# Reading an antibody interface with a transposase

The target is a Streptomycetaceae transposase, or possibly one domain of it: MRCVIARFPFDLTKSGVLESMKGVKPEPVTGEFVIIGRRHYPVKQVGQVITRQDRRDFSAGEVLRAMSRLGFTCRALPEVAPARVESPLQRASAMLGTPLSV

The starting binder is an antibody Fv: VH: QVQLQQSGPRLVRPSQTLSLTCAISGDSISSMFYAWSWIRQSPSRGLEWLGRTYAQLEGWNDYAVSVKSRITVNPDTSRNQFTLQLNSVTPEDTALYYCARFIRQYRRRYFDYWGQGTLVTVSS VL: QSALTQPASVSGSPGQSITISCTGTSSEVEDLDYVSWYQQHPDKAPKVLLYDVSKRASGVSSRFSGSKSGNTASLTISGLQAEDQADYHCSSRGSNVTTVFGGGTKLTVL

The predicted pose of the binder on its target:
């Protein structure tokens, strides 16, 4: 699959991504992540490993689109709301992630 | 030997479009390790990076926020050159304009070859 | 004005060492991890001296050295020579995959 990440062209495969991520310890997840081998990797970490580019040179969206097209599951942790009084329903909804793949 | 040769008008009237061309010899514009940039220089502002194009990535550009609404940088791979178009110019756009090759290979991130410069005056 | 702050001018005598600072004072500066430095003689295009903070470009004298501490990068010229009289510019990564420059420093060799 051809894509652009960090202003470089890549021809990625699902097996190539799995091989690149072998032995990589997941960084703490705080937002968007990719499920690879039953582990949750921050999307920026995946991008840096598979492209060998600085994570500040690409967006999370560039990586998410590529991973979703390869058939990986992408999710996000719920965004933490600012400290304020919330209803139990609002708090529960904010705790649930939304799938990022379309 | 790599050379960047600039051409284009040196006098432009306010509200018109400034257009410059940078022709490359001694190398190909299509290398993925290079981005092709426009930088201008004035006594009051020093060097100001305007934008770059990635010739191998059709339609990919990065632009400085200050000019983003008015700038277009286009590669022309068949002529081994790239252009600057800056719309709606004012006297504040008067500057010495350079084209430059930006190398971006691993940790090598710098402008290694520059054009000769084109002094563009914007006045009535 | 410029995203990176440099002193407007510095001076030194032949044989001395001088240092030119480059400080990221604007939100337009992403980081100083890939700072590059350029020498510009009158009526000439800039020429790269250093990249990656401290690495010398091909053919650049070992009299030119670079460092970084916190939000400031530095170019040091040791054994100052008359031909070092020029303008010096720093450059770094800007926000949103852009590039930024300093305002430039005029070095006078007395």
């Amino acid at each position: 699959m051809r894509c652009v990440i960090a202003r470089f062209p890549f021809d990625l495969t699902k097996s190539g991504v799995l091989e690149s991520m072998k032995g990589v310890k997941p960084e703490p997840v705080t937002g968007e992540f990719v499920i690879i081998g039953r582990r949750h990797y921050p999307v920026k970490q995946v991008g840096q490993v598979i492209t060998r580019q600085d994570r500040r040179d690409f967006s999370a969206g560039e990586v998410l689109r590529a991973m979703s097209r390869l058939g990986f599951t992408c999710r996000a942790l719920p965004e933490v709301a600012p400290a304020r009084v919330e209803s139990p329903l609002q708090r529960a909804s904010a705790m649930l992630g939304t799938p990022l793949s379309v | 030997q790599v050379q960047l040769q600039q051409s284009g008008p040196r006098l432009v009237r306010p509200s018109q479009t400034l257009s410059l061309t940078c022709a490359i010899s001694g190398d190909s514009i299509s290398s993925m390790f290079y981005a092709w940039s426009w930088i201008r220089q004035s006594p009051s502002r020093g060097l100001e990076w305007l934008g770059r194009t990635y010739a191998q990535l059709e339609g990919w550009n990065d632009y400085a926020v200050s000019v983003k609404s008015r700038i277009t940088v286009n590669p022309d791979t068949s002529r081994n050159q790239f252009t600057l178009q800056l719309n709606s110019v004012t006297p504040e756009d008067t500057a010495l304009y350079y084209c430059a090759r930006f190398i971006r290979q691993y940790r090598r991130r710098y402008f290694d070859y520059w054009g000769q410069g084109t002094l563009v005056t914007v006045s009535s | 004005q410029s995203a990176l702050t440099q002193p407007a001018s510095v001076s030194g005598s032949p044989g001395q060492s001088i240092t030119i600072s480059c400080t990221g004072t604007s939100s337009e500066v992403e980081d100083l991890d890939y700072v590059s430095w350029y020498q510009q003689h009158p009526d000439k295009a800039p020429k790269v001296l250093l990249y990656d903070v401290s690495k010398r470009a091909s053919g650049v004298s070992s009299r030119f050295s670079g460092s970084k501490s916190g939000n400031t990068a530095s170019l040091t010229i040791s054994g100052l020579q008359a031909e070092d009289q020029a303008d010096y510019h720093c450059s770094s990564r800007g926000s949103n995959v852009t590039t930024v420059f300093g305002g430039g420093t005029k070095l006078t060799v007395l």

The site includes the target's strand residues Val4, Phe8, Pro9 and Phe10, its loop residues Ala6 and Arg7, and a largely charged stretch from Arg52 to Asp57. Binder residues are labelled heavy-chain or light-chain and numbered sequentially along each chain. All structures and binding outcomes here are computed predictions, and none comes from an assay. Each mutant is built from, and compared with, the current lead, meaning the best design so far.

## Around target Arg7 and Phe8

What does heavy-chain Arg104Ile + light-chain Asp33Tyr do to the starting design? Predicted binding is essentially unchanged, so neither replacement is kept. In CDR-H3, isoleucine still rests against target Phe8 but lacks arginine's hydrogen bonds to the backbone of target Ala6 and Arg7. In CDR-L1, tyrosine trades a salt bridge with target Arg56 for packing. The binder shifts and gains contacts with target Phe10, Arg52 and Gln53, which may offset the losses.

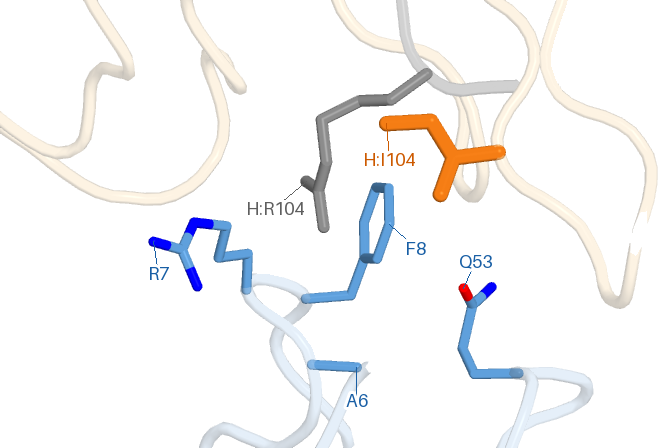
Heavy-chain Arg104Ile, with the old side chain gray, the new one orange, and target Ala6, Arg7, Phe8 and Gln53 blue. These views use one predicted model apiece and draw its polar contacts as dashes; the text goes by what most predictions agree on, which may be fewer bonds.

How does heavy-chain Met32Gly, in CDR-H1, fare? Predicted affinity stays level, and the current lead stands. Methionine lies against target Phe8 and Pro9, while glycine only grazes Phe8. Heavy-chain Phe33, Tyr54 and Gln56 pick up contacts along the same strand, perhaps compensating.

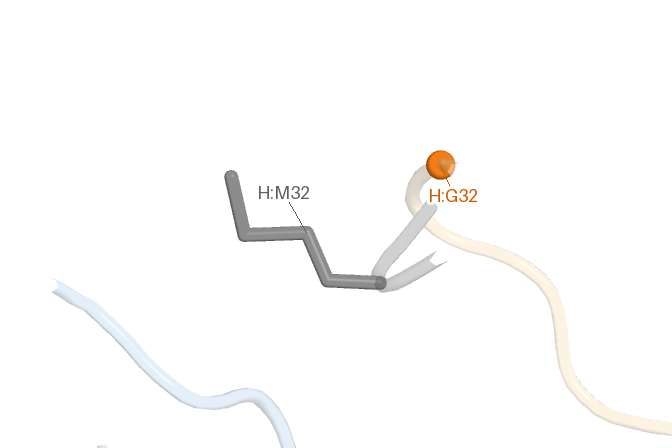
Heavy-chain Met32Gly, with the old binder overlaid on the new pose.

What about heavy-chain Arg104Lys? It is predicted to bind about as well and is not kept. Lysine preserves the charge, the hydrogen bond to target Ala6 and the contact with Phe8, but lets go of Arg7. The pose again shifts, bringing CDR-H1 against target Phe10.

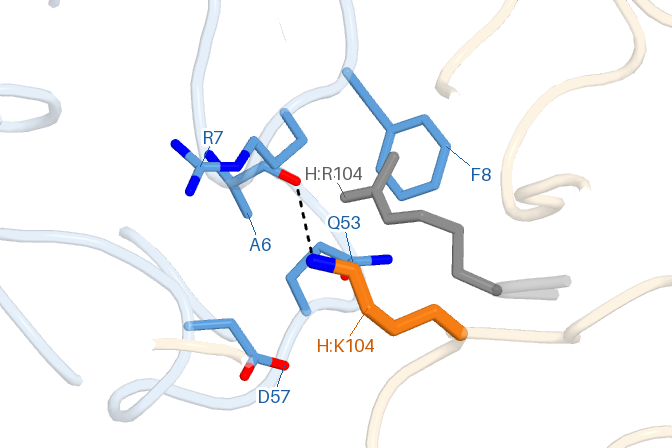
Heavy-chain Arg104Lys among target Ala6, Arg7, Phe8, Gln53 and Asp57.

What follows from heavy-chain Leu57Asp + light-chain Asp33Gln? This mutant is predicted to bind far worse and is dropped. In the current lead, the CDR-H2 leucine nestles against target Val4, Arg7 and Pro9, and the light-chain aspartate pairs with target Arg56. The mutant cannot be placed reliably, so its contacts are unknown. Burying a charge beside valine and proline is plausibly costly, though this pair cannot separate its replacements.

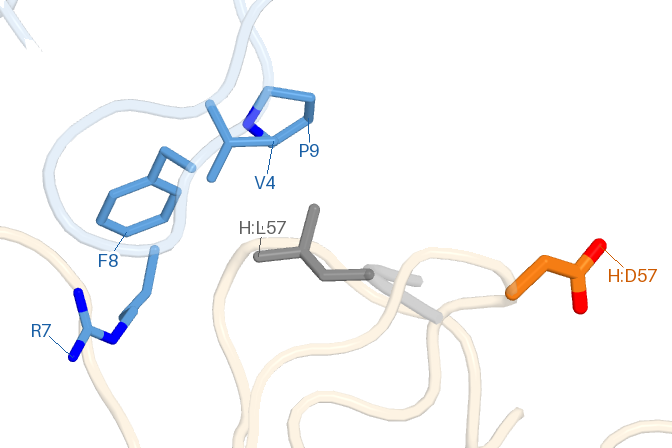
Heavy-chain Leu57Asp, laid onto the earlier pose beside target Val4, Arg7, Phe8 and Pro9.

Where does heavy-chain Tyr34Gln leave the design? Predicted binding is improved, making this the current lead. The CDR-H1 tyrosine has no steady target contact, and glutamine merely brushes target Phe8. The benefit may be indirect: heavy-chain Met32 and Phe33 now reach target Phe10, and heavy-chain Tyr54 meets Phe8, although some contact with target Arg7 is lost. Similar gains appear in neutral mutants, so they are at most a partial explanation.

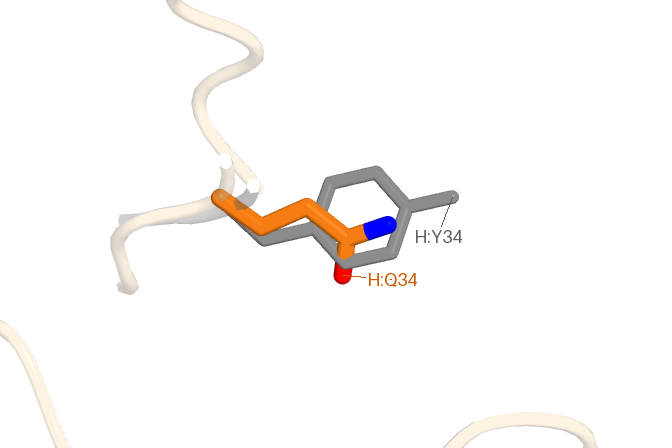
Heavy-chain Tyr34Gln, with the old binder overlaid on the new pose.

## CDR-H3 and target Arg52

What happens with heavy-chain Tyr106Pro? Predicted affinity is lower, so tyrosine stays. It leans on target Arg52, and their backbones share a hydrogen bond, whereas proline only skims Arg52 and Gln53. Proline has no amide hydrogen and restricts backbone shape, either of which could explain the lost bond.

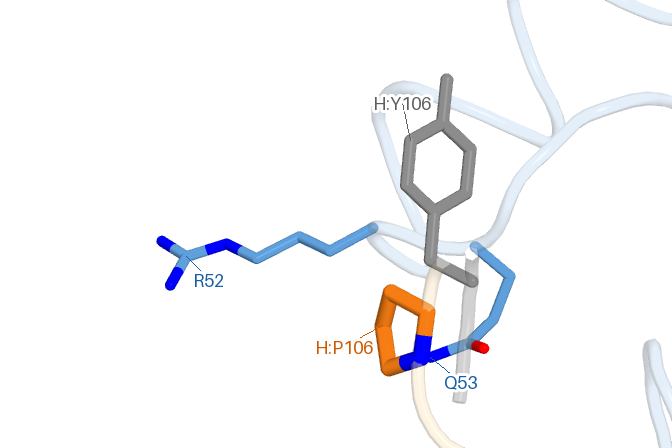
Heavy-chain Tyr106Pro near target Arg52 and Gln53, with the old binder overlaid on the new pose.

And heavy-chain Gln105Glu, next door? This replacement is predicted to strengthen binding and is carried forward. Glutamine hardly reaches target Arg52 and Gln53, while glutamate lies against Arg52 and forms a salt bridge. The side chains are nearly the same size, so the added negative charge is the likely reason.

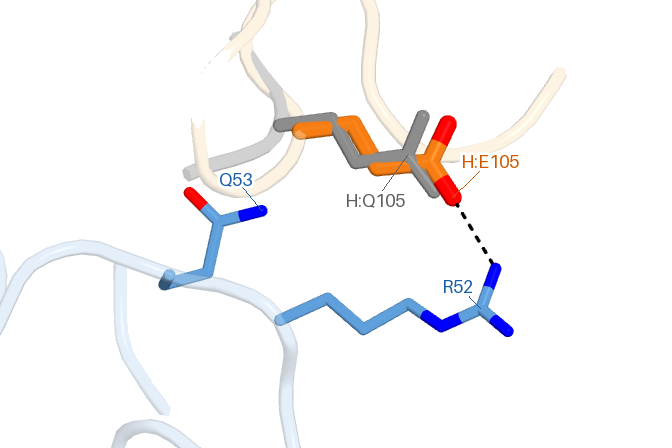
Heavy-chain Gln105Glu beside target Arg52 and Gln53.

## CDR-H2 and target Val4 and Arg7

What does another amide-to-acid replacement, heavy-chain Asn61Asp, do? Predicted binding is reduced, and it is set aside. Neither side chain holds a steady contact with the target. Nearby, heavy-chain Trp60 gains a backbone hydrogen bond to target Arg7, and heavy-chain Gln56 leaves target Phe8. These contacts do not clearly explain the result.

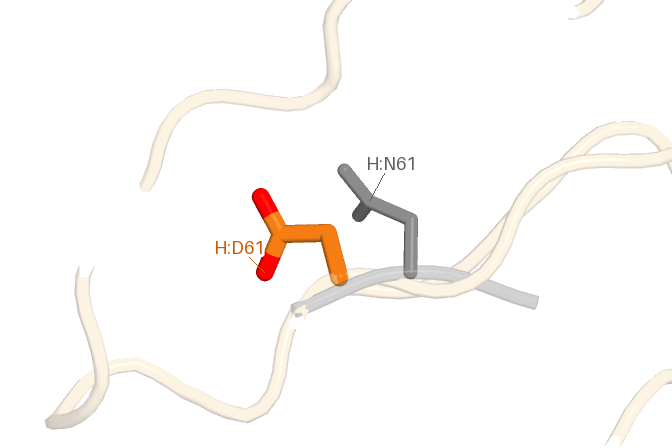
Heavy-chain Asn61Asp, with no target residue close enough to draw.

How does heavy-chain Trp60Leu + light-chain Val97Ser compare? It is predicted to bind better, and both replacements join the current lead. Leucine sits against target Arg7 as tryptophan does, suggesting that this contact needs no large ring. In CDR-L3, valine's glancing contact with target Asp57 gives way to an equally faint one between serine and target Arg7. The contacts offer no clear cause, and neither replacement can be credited alone.

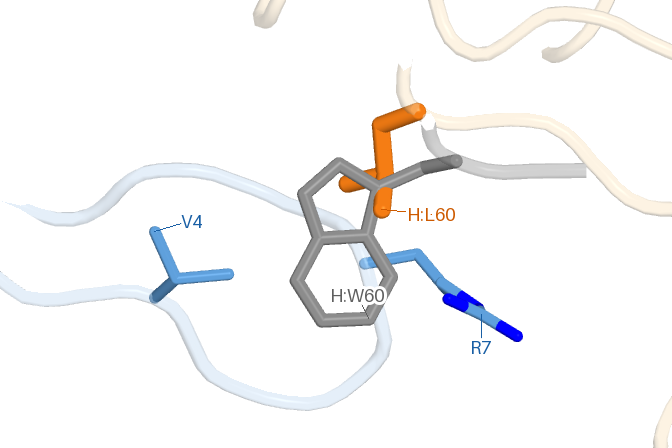
Heavy-chain Trp60Leu beside target Val4 and Arg7.

What comes of heavy-chain Leu57Gly? Predicted affinity is higher, and this mutant becomes the current lead. Leucine's packing with target Val4 and Pro9 disappears, but heavy-chain Glu58 now meets Val4, and the backbone of heavy-chain Leu60 hydrogen-bonds to target Arg7. Glycine may let the loop settle into a fit that outweighs both this loss and some lost light-chain contact with target Arg56.

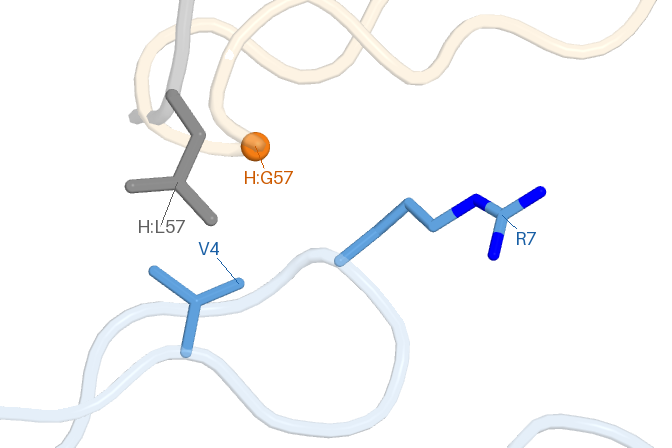
Heavy-chain Leu57Gly near target Val4 and Arg7, with the old binder overlaid on the new pose.

What about heavy-chain Asn61Gly, further along? Predicted binding is about the same, and asparagine is retained. Both residues make only marginal contact with target Arg7. Since the side chain appears dispensable, the earlier penalty probably reflects something aspartate introduces, such as its charge.

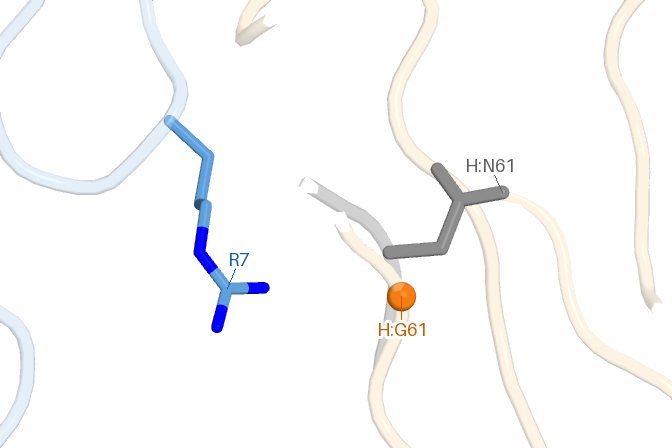
Heavy-chain Asn61Gly beside target Arg7.

## The target's charged stretch, Arg52 to Asp57

What is the effect of heavy-chain Arg109Asp, in CDR-H3? It is predicted to weaken binding and is not adopted. Arginine forms a salt bridge with target Asp57, while aspartate finds no steady partner, and heavy-chain contacts with target Ala6 and Arg7 are also lost. Repulsion between the new acid and Asp57 may be responsible.

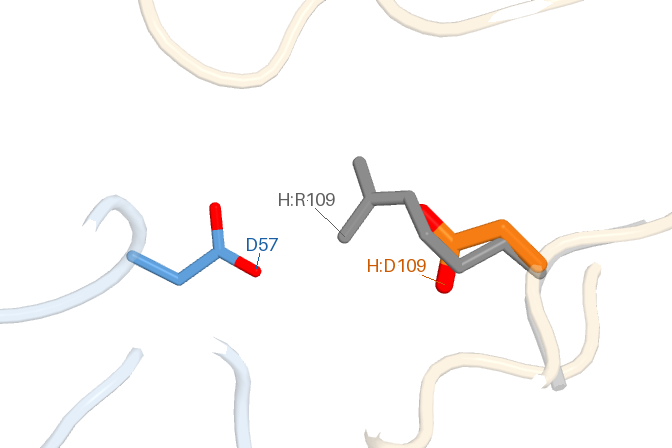
Heavy-chain Arg109Asp beside target Asp57.

How does heavy-chain Tyr106Phe turn out? Predicted affinity hardly moves, leaving the current lead in place. Phenylalanine keeps the backbone hydrogen bond with target Arg52. Set beside proline, this suggests that the backbone matters here and the hydroxyl does little.

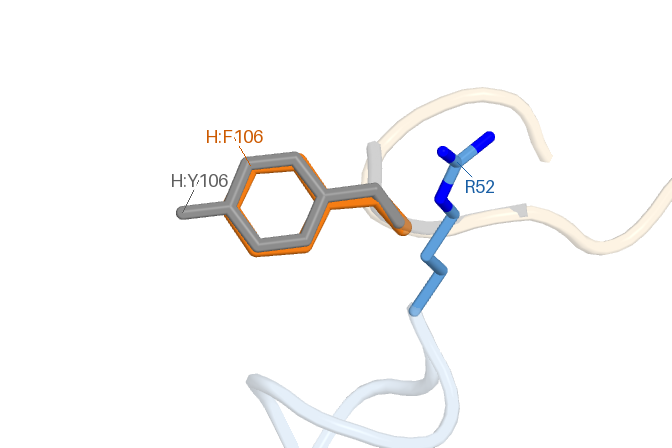
Heavy-chain Tyr106Phe beside target Arg52.

What does light-chain Asp33Gln do on its own? Predicted binding is effectively unchanged, so aspartate stays. A hydrogen bond to target Arg56 takes the place of the salt bridge. This points to heavy-chain Leu57Asp as the likelier cause of the earlier large loss, although the current lead has changed since then.

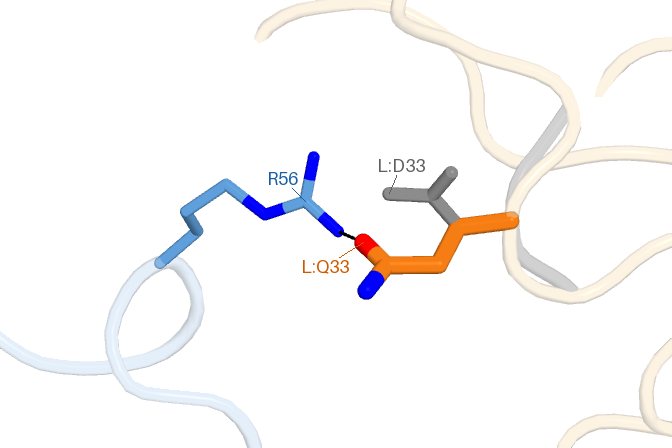
Light-chain Asp33Gln beside target Arg56.

And heavy-chain Arg109His? The mutant is predicted to bind much like the current lead, which remains. Histidine gives up the salt bridge to target Asp57, while light-chain Ser97 gains a hydrogen bond to it. The aspartate mutant makes that same exchange, so its penalty probably comes from adding negative charge more than from losing the bridge.

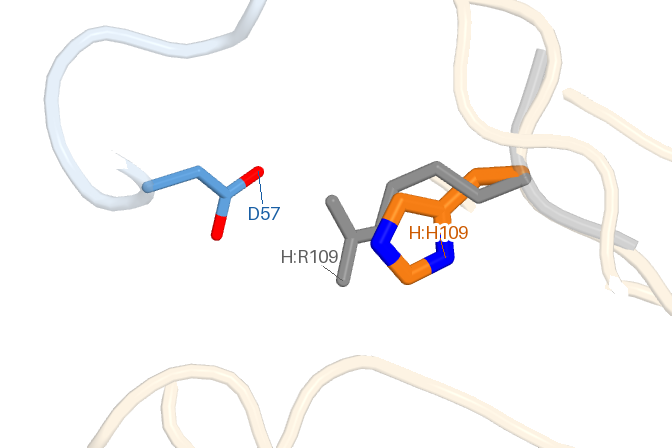
Heavy-chain Arg109His beside target Asp57.

What happens with heavy-chain Arg104Ser? There is no appreciable change in predicted affinity, and arginine is kept. Serine retains the hydrogen bonding to target Gln53 but loses the bond to Ala6 and the salt bridge that arginine now makes with Asp57. A new salt bridge from light-chain Glu30 to target Arg56 may help compensate.

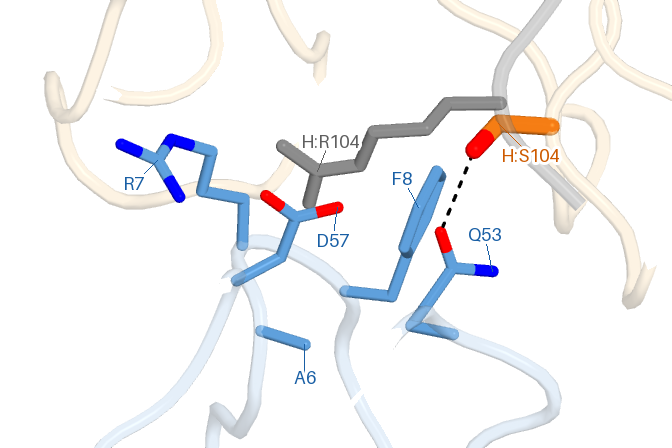
Heavy-chain Arg104Ser among target Ala6, Arg7, Phe8, Gln53 and Asp57.

How does heavy-chain Tyr54Gln + Glu105Trp fare? Predicted binding is sharply reduced, and the pair is discarded. In CDR-H2, glutamine stays against target Phe8 but exchanges tyrosine's packing with Arg7 for a hydrogen bond to its backbone. Tryptophan still touches target Arg52 but cannot form the salt bridge. CDR-H1 also loses contacts with target Phe8 and Pro9. Both parts of the site are disturbed, and either replacement could be responsible.

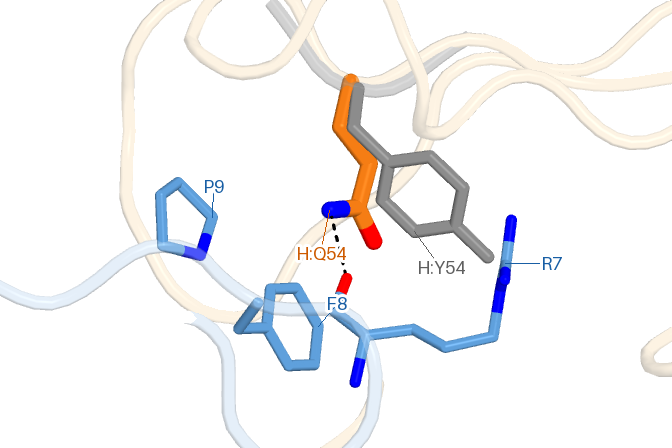
Heavy-chain Tyr54Gln near target Arg7, Phe8 and Pro9, with the old binder overlaid on the new pose.

## The whole interface

The best design carries heavy-chain Tyr34Gln + Leu57Gly + Trp60Leu + Gln105Glu and light-chain Val97Ser. It is predicted to bind far better than the start, and its interface is modelled with confidence.

Its sequence is: VH: QVQLQQSGPRLVRPSQTLSLTCAISGDSISSMFQAWSWIRQSPSRGLEWLGRTYAQGEGLNDYAVSVKSRITVNPDTSRNQFTLQLNSVTPEDTALYYCARFIREYRRRYFDYWGQGTLVTVSS VL: QSALTQPASVSGSPGQSITISCTGTSSEVEDLDYVSWYQQHPDKAPKVLLYDVSKRASGVSSRFSGSKSGNTASLTISGLQAEDQADYHCSSRGSNSTTVFGGGTKLTVL

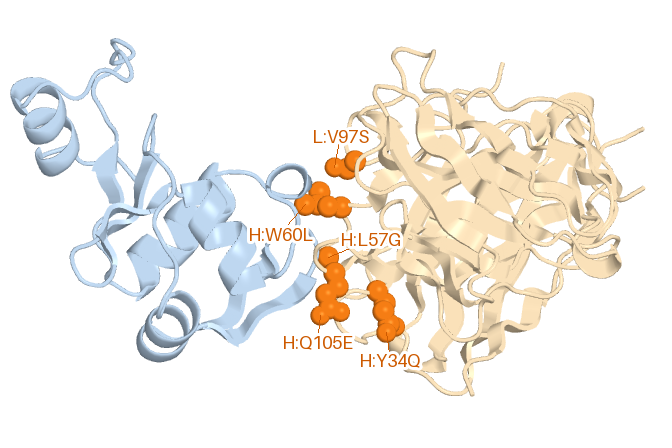
The final complex, with the target pale blue, the binder pale orange, and side chains that differ from the start as orange spheres.

The predictions favor hydrophobic and aromatic cover for target Phe8 to Phe10, supplied by heavy-chain Met32, Phe33 and Tyr54, although the methionine is dispensable in the starting design. Nearby on the heavy chain, they favor glutamine at 34 and glycine at 57. Target Arg7 is held by a salt bridge from heavy-chain Asp62 and by heavy-chain Leu60, which is favored together with light-chain Ser97.

Along the charged stretch, they favor an acid at heavy-chain 105 and a hydrogen-bonding backbone at 106, both facing target Arg52. Light-chain Asp31 and Asp33 pair with target Arg56, though glutamine also serves at 33, and light-chain Tyr34 hydrogen-bonds to target Asp54. Light-chain Arg93 and heavy-chain Arg104 and Arg109 meet target Asp57, with either heavy-chain arginine individually replaceable.

On the heavy chain, the predictions argue against proline at 106, aspartate at 61 or 109 and probably at 57, and the combination Tyr54Gln + Glu105Trp.